Target, a VOC domain-containing protein from Actinomycetota: MKLWNVGGKVADLDLEEAFLRAMGADVVGRQPVFVDGEEGELLFTQVGDTRVLVFEEVNYERALDHPLKNGWTHIVFEVDDFDATFERLSAAGGRVIQGPSVVDATFSKRKIAFFESPGGCIYEVFTELPRD
Starting binder, a 74-residue minibinder: MRRPYRLKITPEQERAIEDRIDFFPEGLYSARTAGQLSRALRSAMRYFGLDPTDENVEDFKEYLLEIFEERRRR

Co-folded model of the target and the binder:
């Protein structure tokens, strides 16, 4: 299992970028991201070997039954055995926010799910799948 | 299928792309249309100092497909 990235939500990406630069993060840049077909912007940074991604709207936000506050919203793990992990997290009281689903994009094919823990933390788990 | 690229990629740009390949998936992962994919590709190209003309965008896409395929085989 690998820590893939840490995700956050902020109102103002320019202010967050400046703060992360002041902390010493390597600001990689801005990239378009699409939520329900709508274009938003992703601030992508790296702190050591950790990817830190900051959004104005996160991709699962509309699927939640409660508001998502600004802050560090979720952690993403790359897992070796998706189905076993999904079963363990469900048995541990995890609530599925989105998925499980296969996202077959141009450059990657992944099986993904988003969980909310009993403690209220949000996690994405994914595995890379072979392409056809 | 590999073809000669019209897009010129310097060795320095190749190294930068190889080192930063993981920065593509979020934008490229969420694109659902050809237009969205093109916008994500052009943004990545500008980051790496590549000229995002329509022809170059297609060459860059093919280049990334080869890189991602190579990574999956490792």
């Amino acid at each position: 299992m690998k820590l893939w990235n840490v995700g956050g939500k902020v109102a103002d990406l320019d202010l967050e970028e400046a703060f992360l630069r002041a902390m010493g993060a390597d600001v990689v840049g801005r990239q378009p991201v699409f939520v329900d077909g709508e274009e938003g912007e992703l601030l992508f940074t790296q702190v050591g070997d950790t990817r830190v991604l900051v959004f104005e709207e996160v991709n699962y936000e509309r699927a939640l039954d409660h508001p998502l506050k600004n802050g560090w919203t979720h952690i993403v793990f790359e897992v070796d055995d998706f189905d076993a992990t999904f079963e363990r997290l469900s048995a541990a009281g995890g609530r599925v926010i989105q998925g499980p689903s296969v996202v077959d994009a141009t450059f990657s094919k992944r099986k993904i799910a988003f969980f909310e823990s009993p403690g209220g933390c949000i996690y994405e788990v994914f595995t890379e799948l072979p392409r056809d | 299928m590999r073809r000669p690229y019209r897009l010129k990629i310097t060795p320095e740009q190749e190294r930068a792309i190889e080192d930063r390949i993981d920065f593509f998936p979020e934008g490229l992962y969420s694109a659902r249309t050809a237009g969205q994919l093109s916008r994500a590709l052009r943004s990545a190209m500008r980051y790496f100092g590549l000229d995002p003309t329509d022809e170059n965008v297609e060459d860059f896409k093919e280049y990334l497909l080869e890189i991602f395929e190579e990574r999956r085989r490792r």
Nothing here has been measured: every structure and every effect on binding is a computed prediction.

Q: The first design carries Ser30→Phe, in the loop after the binder's helix 1, and Leu64→Val, in helix 3. How does it compare with the starting binder, the first incumbent?

A: It is predicted to bind about as tightly, so the incumbent stays. Ser30 packs on the target's Phe34 and its side chain hydrogen-bonds to that residue's backbone. Phe30 loses both contacts and packs on the target's Val103 and Arg110 instead. Val64 still packs on the target's Phe107, as Leu64 does. The new aromatic packing may roughly offset the lost hydrogen bond.

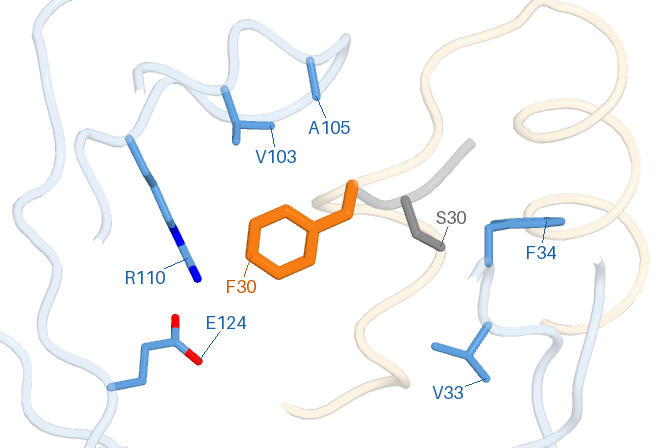
Ser30→Phe, with the old side chain gray, the new one orange and target residues, including Phe34, Val103 and Arg110, blue. Here and below, any dashes link polar atoms that lie close in one sampled model; the text follows the consensus of the predictions, so the two can differ.

Q: Two helix 3 mutations come next, Leu65→Glu and Phe68→Gln. What does exchanging two hydrophobic side chains for polar ones do?

A: Predicted binding is essentially unchanged, and the incumbent is kept. Glu65 still packs on the target's Thr106 and Phe107, as Leu65 does, and adds a salt bridge with the target's Arg131. Gln68 still packs on Phe107. The new charge pairing may compensate for the less hydrophobic surface.

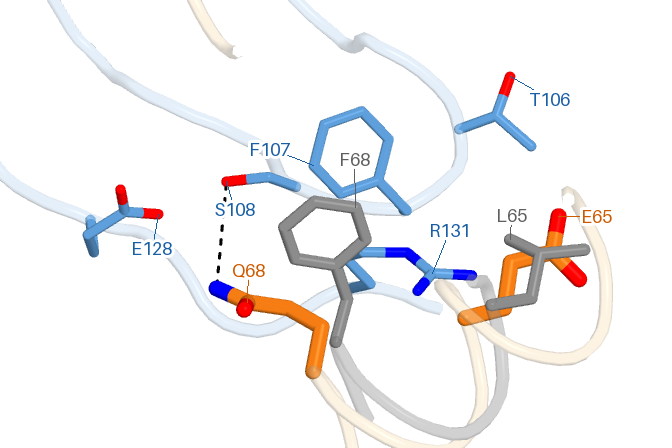
Leu65→Glu and Phe68→Gln, near the target's Thr106, Phe107 and Arg131.

Q: Helix 2 now receives two tryptophans, Gln36→Trp and Leu41→Trp. Does the complex accept them?

A: This design is predicted to destabilize the complex, and the incumbent stands. There, Gln36 packs on the target's Phe34 and hydrogen-bonds to the backbone of Gly37, while Leu41 packs on the target's Phe107. The variant has no reliably modelled placement, so its contacts cannot be compared. Tryptophan is much bulkier than either original residue, which may make the helix hard to seat; the two mutations cannot be separated.

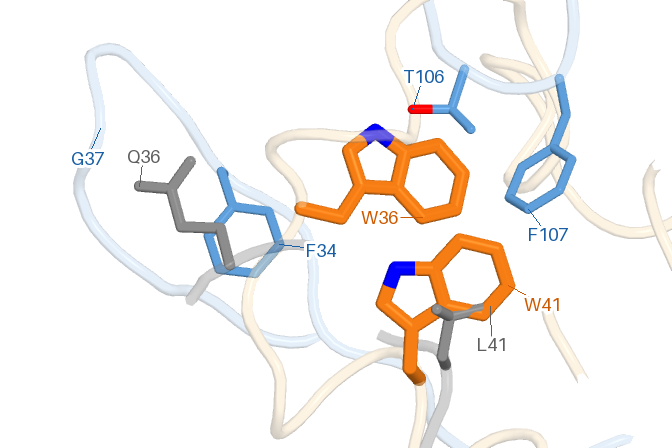
Gln36→Trp and Leu41→Trp, laid onto the earlier design's pose, near the target's Phe34, Gly37, Thr106 and Phe107.

Q: Another design combines Pro25→Lys in helix 1, Arg32→Lys in the following loop and Arg39→Phe in helix 2. What is the net effect?

A: No clear change in binding is predicted, so the incumbent remains. Arg39 forms a salt bridge with the target's Glu39. Phe39 gives that up but packs on the target's Pro32, Phe34 and Glu39, which may balance the loss. Lys25 only grazes the target's Arg110, and Lys32 makes no steady contact.

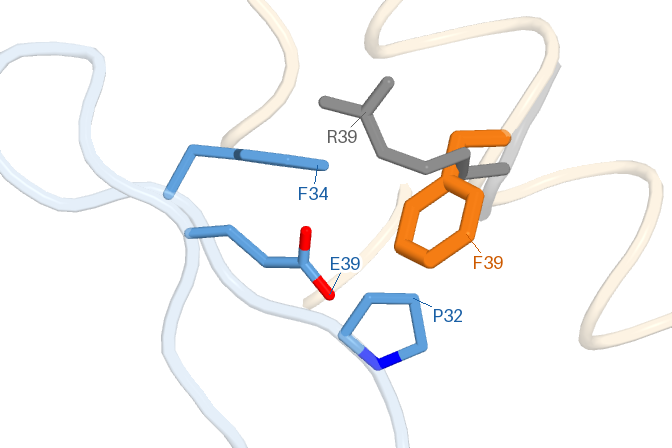
Arg39→Phe, near the target's Pro32, Phe34 and Glu39.

Q: Asp22→Glu lengthens an acidic side chain in helix 1, and Leu64→Val trims one in helix 3. Does the pair matter?

A: Binding is predicted to stay about the same, and the incumbent holds. Asp22 has a salt bridge with the target's Arg51, whereas Glu22 makes only slight contact with it. Val64 keeps its packing on the target's Phe107. Glu26 also loses contact with the target's Leu42 and Leu53, so the contacts alone would suggest a cost. Keeping the negative charge at position 22 may limit it.

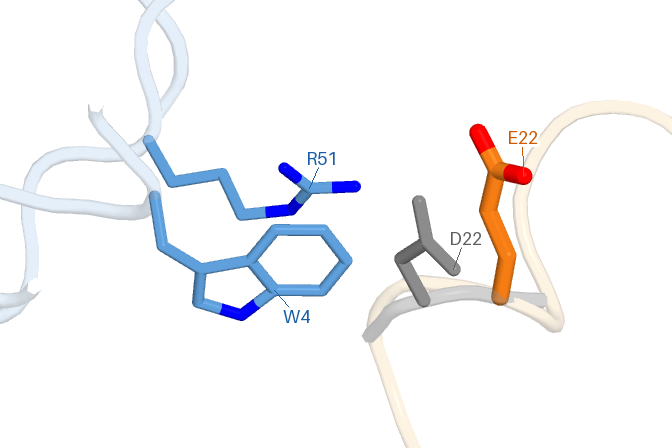
Asp22→Glu, near the target's Trp4 and Arg51.

Q: Ser30→Ile places a branched hydrophobic residue in the loop after helix 1, and Leu41→Trp enlarges a helix 2 side chain. What follows?

A: The design is predicted to bind more weakly and is not carried forward. Ser30's hydrogen bond to the backbone of the target's Phe34 and Leu41's packing on the target's Phe107 are the contacts at stake. The model gives no trustworthy placement for the variant, so their fate is unknown. Tryptophan's bulk at position 41 may again be difficult to accommodate, but Ile30 could contribute too.

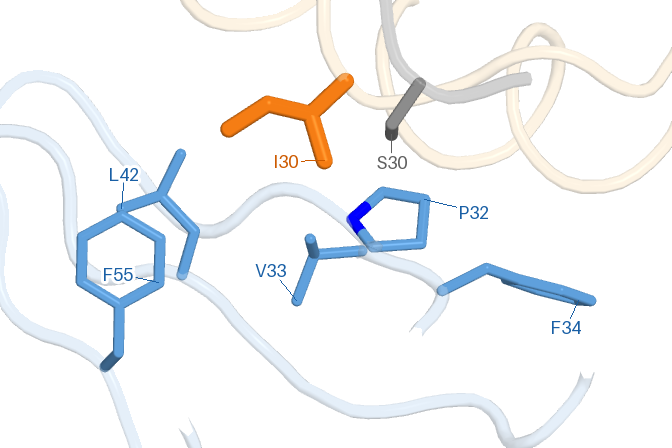
Ser30→Ile, near the target's Pro32, Val33, Phe34, Leu42 and Phe55.

Q: Arg3→Lys, near the start of the chain, and Asp19→Glu, in helix 1, each preserve charge. Does binding respond?

A: The predicted effect is negligible, leaving the incumbent in place. Neither position has steady contact with the target before or after mutation. Arg20 does lose a hydrogen bond to the target's Gln46. Conservative changes away from the interface would be expected to matter little.

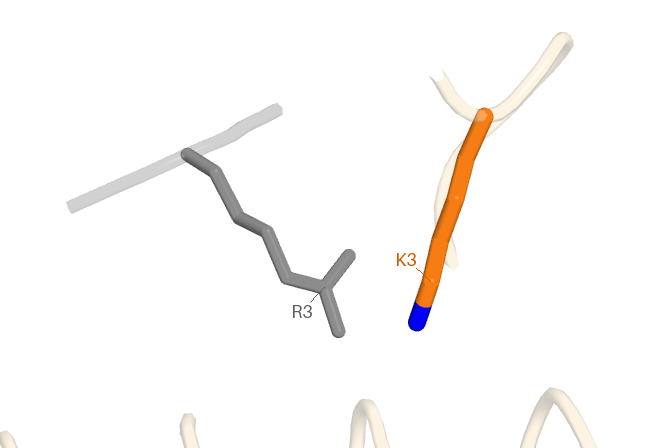
Arg3→Lys, with the old binder laid onto the new pose and no target residue close enough to be drawn.

Q: Pro25→Arg, in helix 1, is paired with Glu62→Asp, in helix 3. What happens to the complex?

A: The pair is predicted to improve binding greatly, and this design becomes the incumbent. Pro25 has no steady target contact; Arg25 packs on the target's Trp4, though it also sits near the like-charged Arg110. Neither Glu62 nor Asp62 makes steady contact. Phe23 gains packing on the target's Gly29 and Gln31, while Glu26 loses contact with Leu42 and Leu53. Arginine's flat charged group can stack on an aromatic ring, which may help, but the mutations are not tested apart.

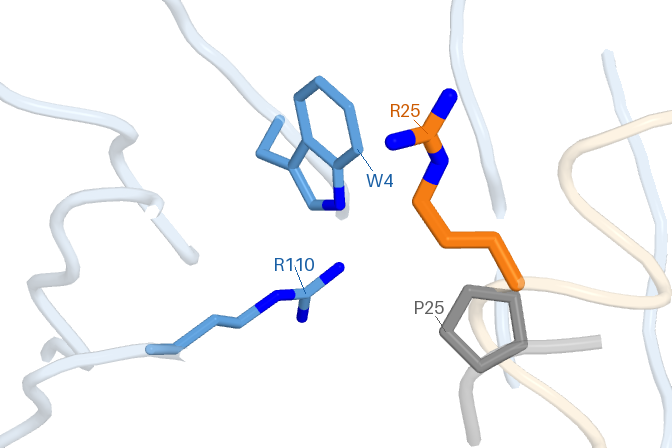
Pro25→Arg, near the target's Trp4 and Arg110.

Q: From this new incumbent, Asp22→Ala removes a helix 1 charge and Leu65→Thr shrinks a helix 3 side chain. Is either function dispensable?

A: Together they are predicted to impair binding, so the incumbent stays. Asp22's salt bridge with the target's Arg51 disappears, and Thr65 only grazes the target's Phe107, on which Leu65 packs. Arg25 and Glu26 also lose their packing on Trp4, despite a new hydrogen bond from Arg25 to the target's Ser108. Losing the negative partner for Arg51 is a likely part of the cost.

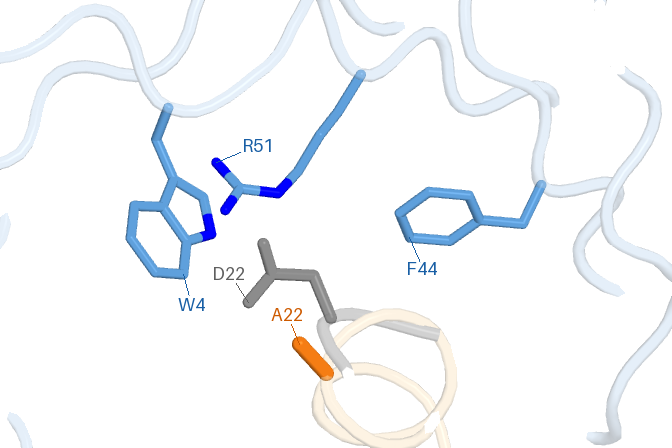
Asp22→Ala, near the target's Trp4, Phe44 and Arg51.

Q: Three mutations fall in and just after helix 1: Glu26→Arg, Leu28→Phe and Ser30→Ile. How does the complex fare?

A: They are predicted to destabilize it severely, and the incumbent survives. Its Glu26 hydrogen-bonds to the target's Trp4, packs on Trp4 and Phe44, and forms a salt bridge with Arg110. Leu28 packs on the target's Phe107, and Ser30 holds Phe34. The variant's pose is too uncertain to compare. Arg26 would replace an attractive charge with a repulsive one near Arg110, a plausible but unisolated cause.

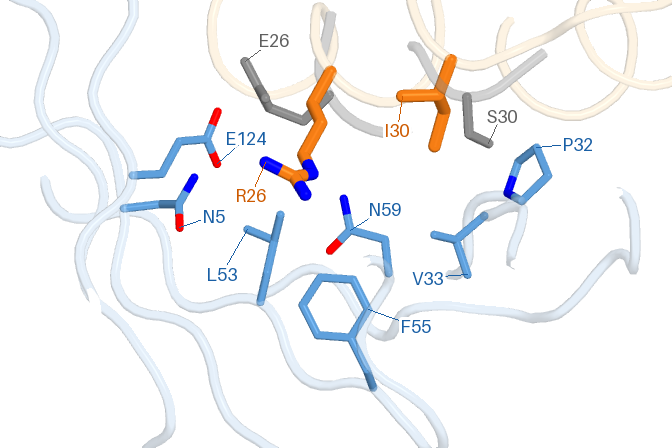
Glu26→Arg and Ser30→Ile, near the target's Pro32, Val33, Leu53 and Phe55.

Q: What do Arg25→Lys in helix 1, Arg39→Ala in helix 2 and Phe68→Ile in helix 3 do together?

A: Binding is predicted to be much weaker, and the design is dropped. Lys25 loses Arg25's packing on the target's Trp4 but gains a salt bridge with Glu128. Ala39 loses the salt bridge with the target's Glu39 and barely reaches Pro32. Ile68 still packs on Phe107. Alanine is small and uncharged, so it cannot replace Arg39's contacts; how much each mutation costs is unknown.

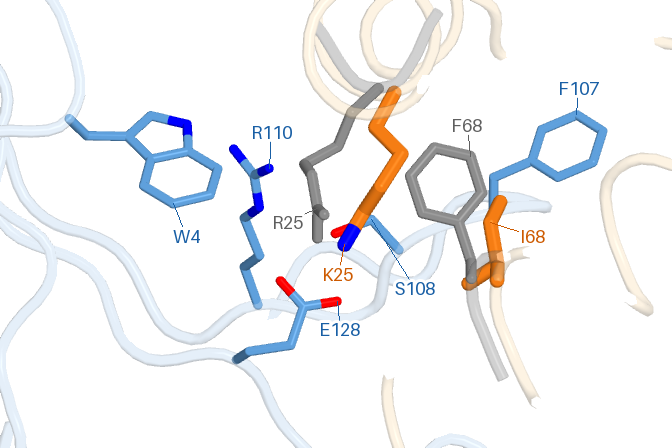
Arg25→Lys and Phe68→Ile, near the target's Trp4, Phe107, Arg110 and Glu128.

Q: In helix 2, Gln36→Asn shortens one side chain and Ser43→Glu introduces a charge. Can the interface absorb this?

A: The prediction is a large loss of binding, and the incumbent is retained. There, Gln36 packs on the target's Phe34, while Ser43 packs on Pro32 and hydrogen-bonds to Gln31. No dependable pose exists for the variant. Glutamate brings both size and charge to a spot where a small serine sits against proline, which may be unfavorable.

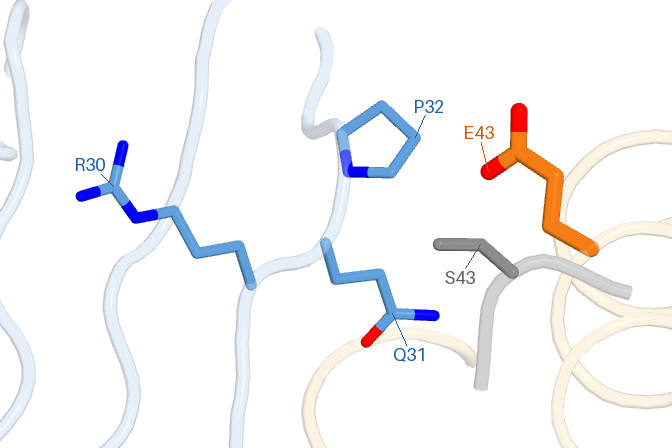
Ser43→Glu, near the target's Arg30, Gln31 and Pro32.

Q: Arg20→Asn in helix 1 joins Ala40→Gly and Tyr47→Gln in helix 2. What is the combined result?

A: This design is predicted to bind more tightly and becomes the incumbent. Asn20 gives up a salt bridge with the target's Asp26, but keeps packing on Val28 and gains a hydrogen bond to Gln46. Gly40 retains the backbone hydrogen bond to the target's Gln31. Gln47 keeps its hydrogen bond to the backbone of Arg30 but loses packing on Gly29 and Arg30. Arg25 no longer packs on Trp4, so that contact is not essential to the gain. On balance, the contacts do not explain the improvement.

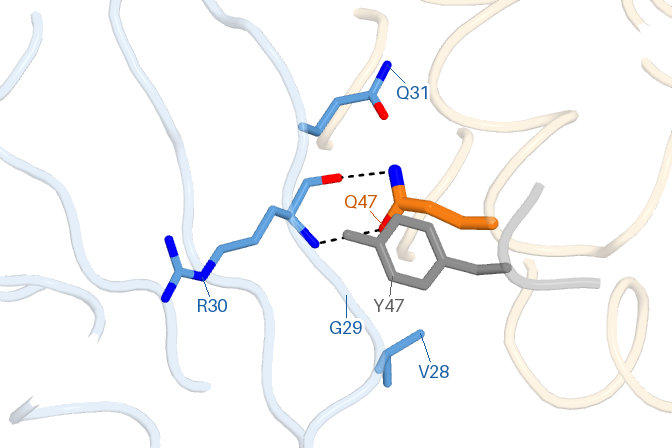
Tyr47→Gln, near the target's Val28, Gly29, Arg30 and Gln31.

Q: Leu37→Asn and Arg39→Tyr alter helix 2, while Arg72→Gly strips a side chain from helix 3. What does the trio do?

A: It is predicted to weaken binding greatly, so the incumbent stays. Asn37 barely meets the target's Thr106, where Leu37 packs. Tyr39 packs on Pro32, Phe34 and Glu39 and hydrogen-bonds to Glu39, but the salt bridge is gone. Gly72 loses packing on the target's Arg131. Ser30's hydrogen bond to Phe34 also disappears. Replacing hydrophobic Leu37 with a shorter, polar residue may contribute.

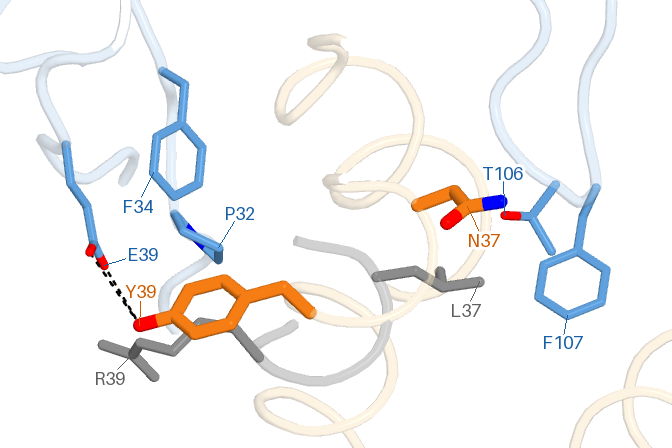
Arg39→Tyr and Leu37→Asn, near the target's Pro32, Phe34, Glu39, Thr106 and Phe107.

Q: Glu26→Gln in helix 1, Arg32→Met in the loop and Gln47→Glu in helix 2 all change charge. Where does that leave binding?

A: The trio is predicted to impair binding, and the incumbent continues. Gln26 hydrogen-bonds to the target's Arg110 but loses the salt bridge and its contacts with Trp4. Met32 makes only slight contact, and Glu47 keeps the hydrogen bond to the backbone of Arg30. A neutral glutamine cannot pair charges with Arg110, which may account for some of the loss.

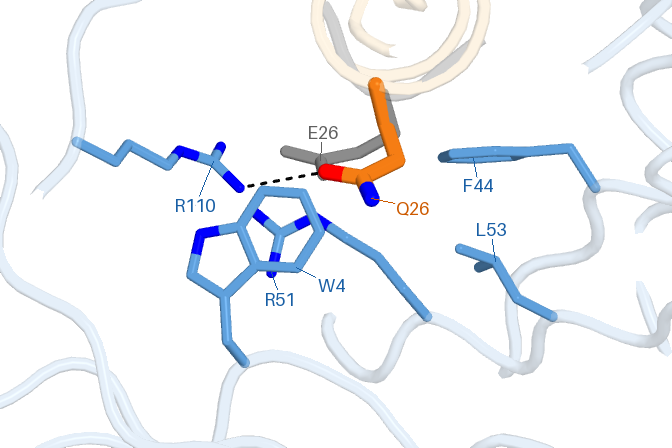
Glu26→Gln, near the target's Trp4, Phe44, Leu53 and Arg110.

Q: Asp22→Glu and Glu26→Gln, both in helix 1, now come with Lys61→His in helix 3. Can one acid cover for the other?

A: Apparently not: the complex is predicted to be strongly destabilized, and the incumbent stays. Glu22 takes over the contacts with the target's Trp4 and the salt bridge with Arg110, but the one between Asp22 and Arg51 is lost. Gln26 packs on Phe44 and Leu53. His61 still packs on Phe107. One acid now serves where two did, which may be costly.

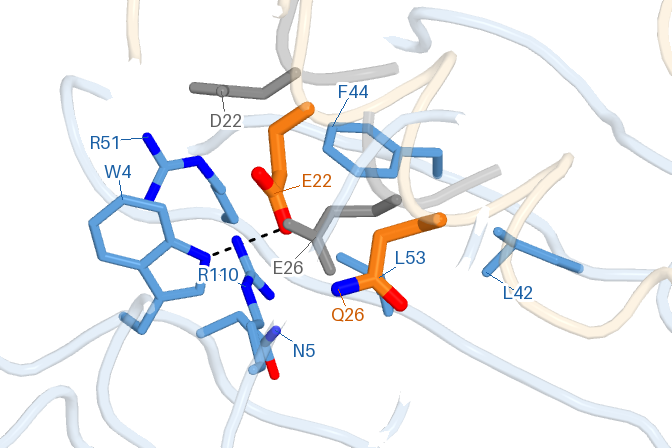
Glu26→Gln and Asp22→Glu, near the target's Trp4, Phe44, Arg51 and Arg110.

Q: At the end of helix 1, Leu28→Lys adds charge and Tyr29→Met removes an aromatic ring. What is the outcome?

A: Binding is predicted to weaken greatly, so neither mutation is kept. Leu28 packs on the target's Phe107, and Tyr29 on Val103, Ala105, Ser108 and Arg110. The variant cannot be placed with confidence. A charged lysine is poorly suited to Leu28's hydrophobic setting, though losing Tyr29 may matter as much.

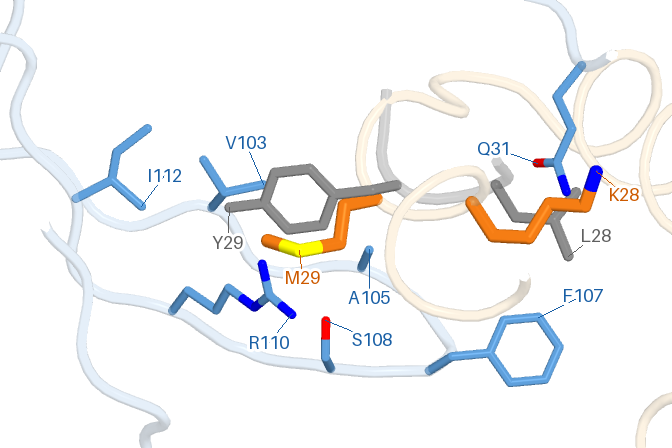
Tyr29→Met and Leu28→Lys, near the target's Val103, Ala105, Phe107 and Arg110.

Q: Gln36→Met and Leu41→Phe, in helix 2, accompany Leu64→Val, in helix 3. Does a more hydrophobic helix 2 help?

A: No; this design is predicted to bind far more weakly, and the incumbent remains. Yet Met36 packs on the target's Phe34 and Gly37, and both Phe41 and Val64 still pack on Phe107. Asn20 loses its hydrogen bond to Gln46, and Ser30 its packing on Val33. These modest losses do not explain so large a drop.

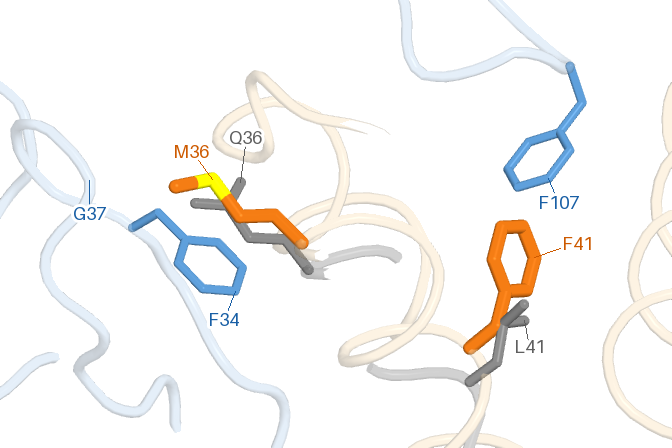
Gln36→Met and Leu41→Phe, near the target's Phe34, Gly37 and Phe107.

Q: Which design is the overall best?

A: It is the last incumbent, carrying Arg20→Asn, Pro25→Arg, Ala40→Gly, Tyr47→Gln and Glu62→Asp, and it is predicted to bind far more tightly than the starting binder.
Best design: MRRPYRLKITPEQERAIEDNIDFFREGLYSARTAGQLSRGLRSAMRQFGLDPTDENVEDFKDYLLEIFEERRRR

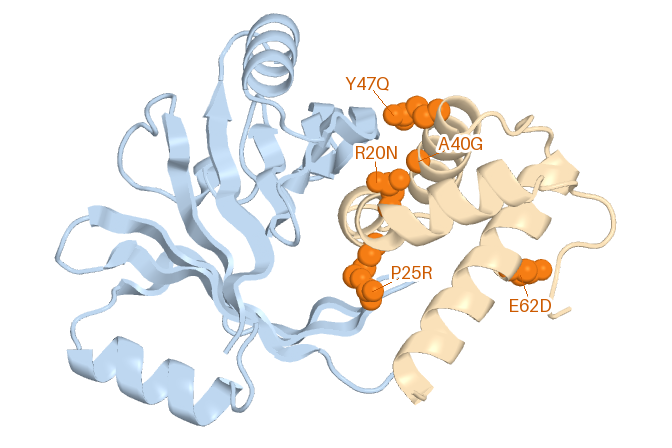
The whole final complex, with the target pale blue, the binder pale orange and the side chains that differ from the start as orange spheres.

Q: What does this target want from a binder?

A: The predictions favor two acids on helix 1: Asp22 facing the target's Arg51 and Glu26 facing Arg110 and Trp4. Designs that neutralize or reverse either one all fare worse, though always alongside other mutations. Arginine at position 25 accompanies the largest gain, while lysine there brings none.

Around the target's Phe107, they favor hydrophobic residues at 28 and 41. Helix 3 looks more forgiving: Val64, or Glu65 with Gln68, can be neutral. Near the target's Phe34 and Pro32, Gln36, Ser43 and Arg39 are best kept; Phe39 is tolerated in one combination, but Ala39 and Tyr39 appear in poor ones. Ser30 tolerates Phe once, whereas Ile appears only in losing designs. Tyr29 also looks worth keeping.

What to avoid is tryptophan at 41, positive charge at 26 or 28, and glutamate at 43. Because mutations were always combined, these are leanings, not proven rules for single positions.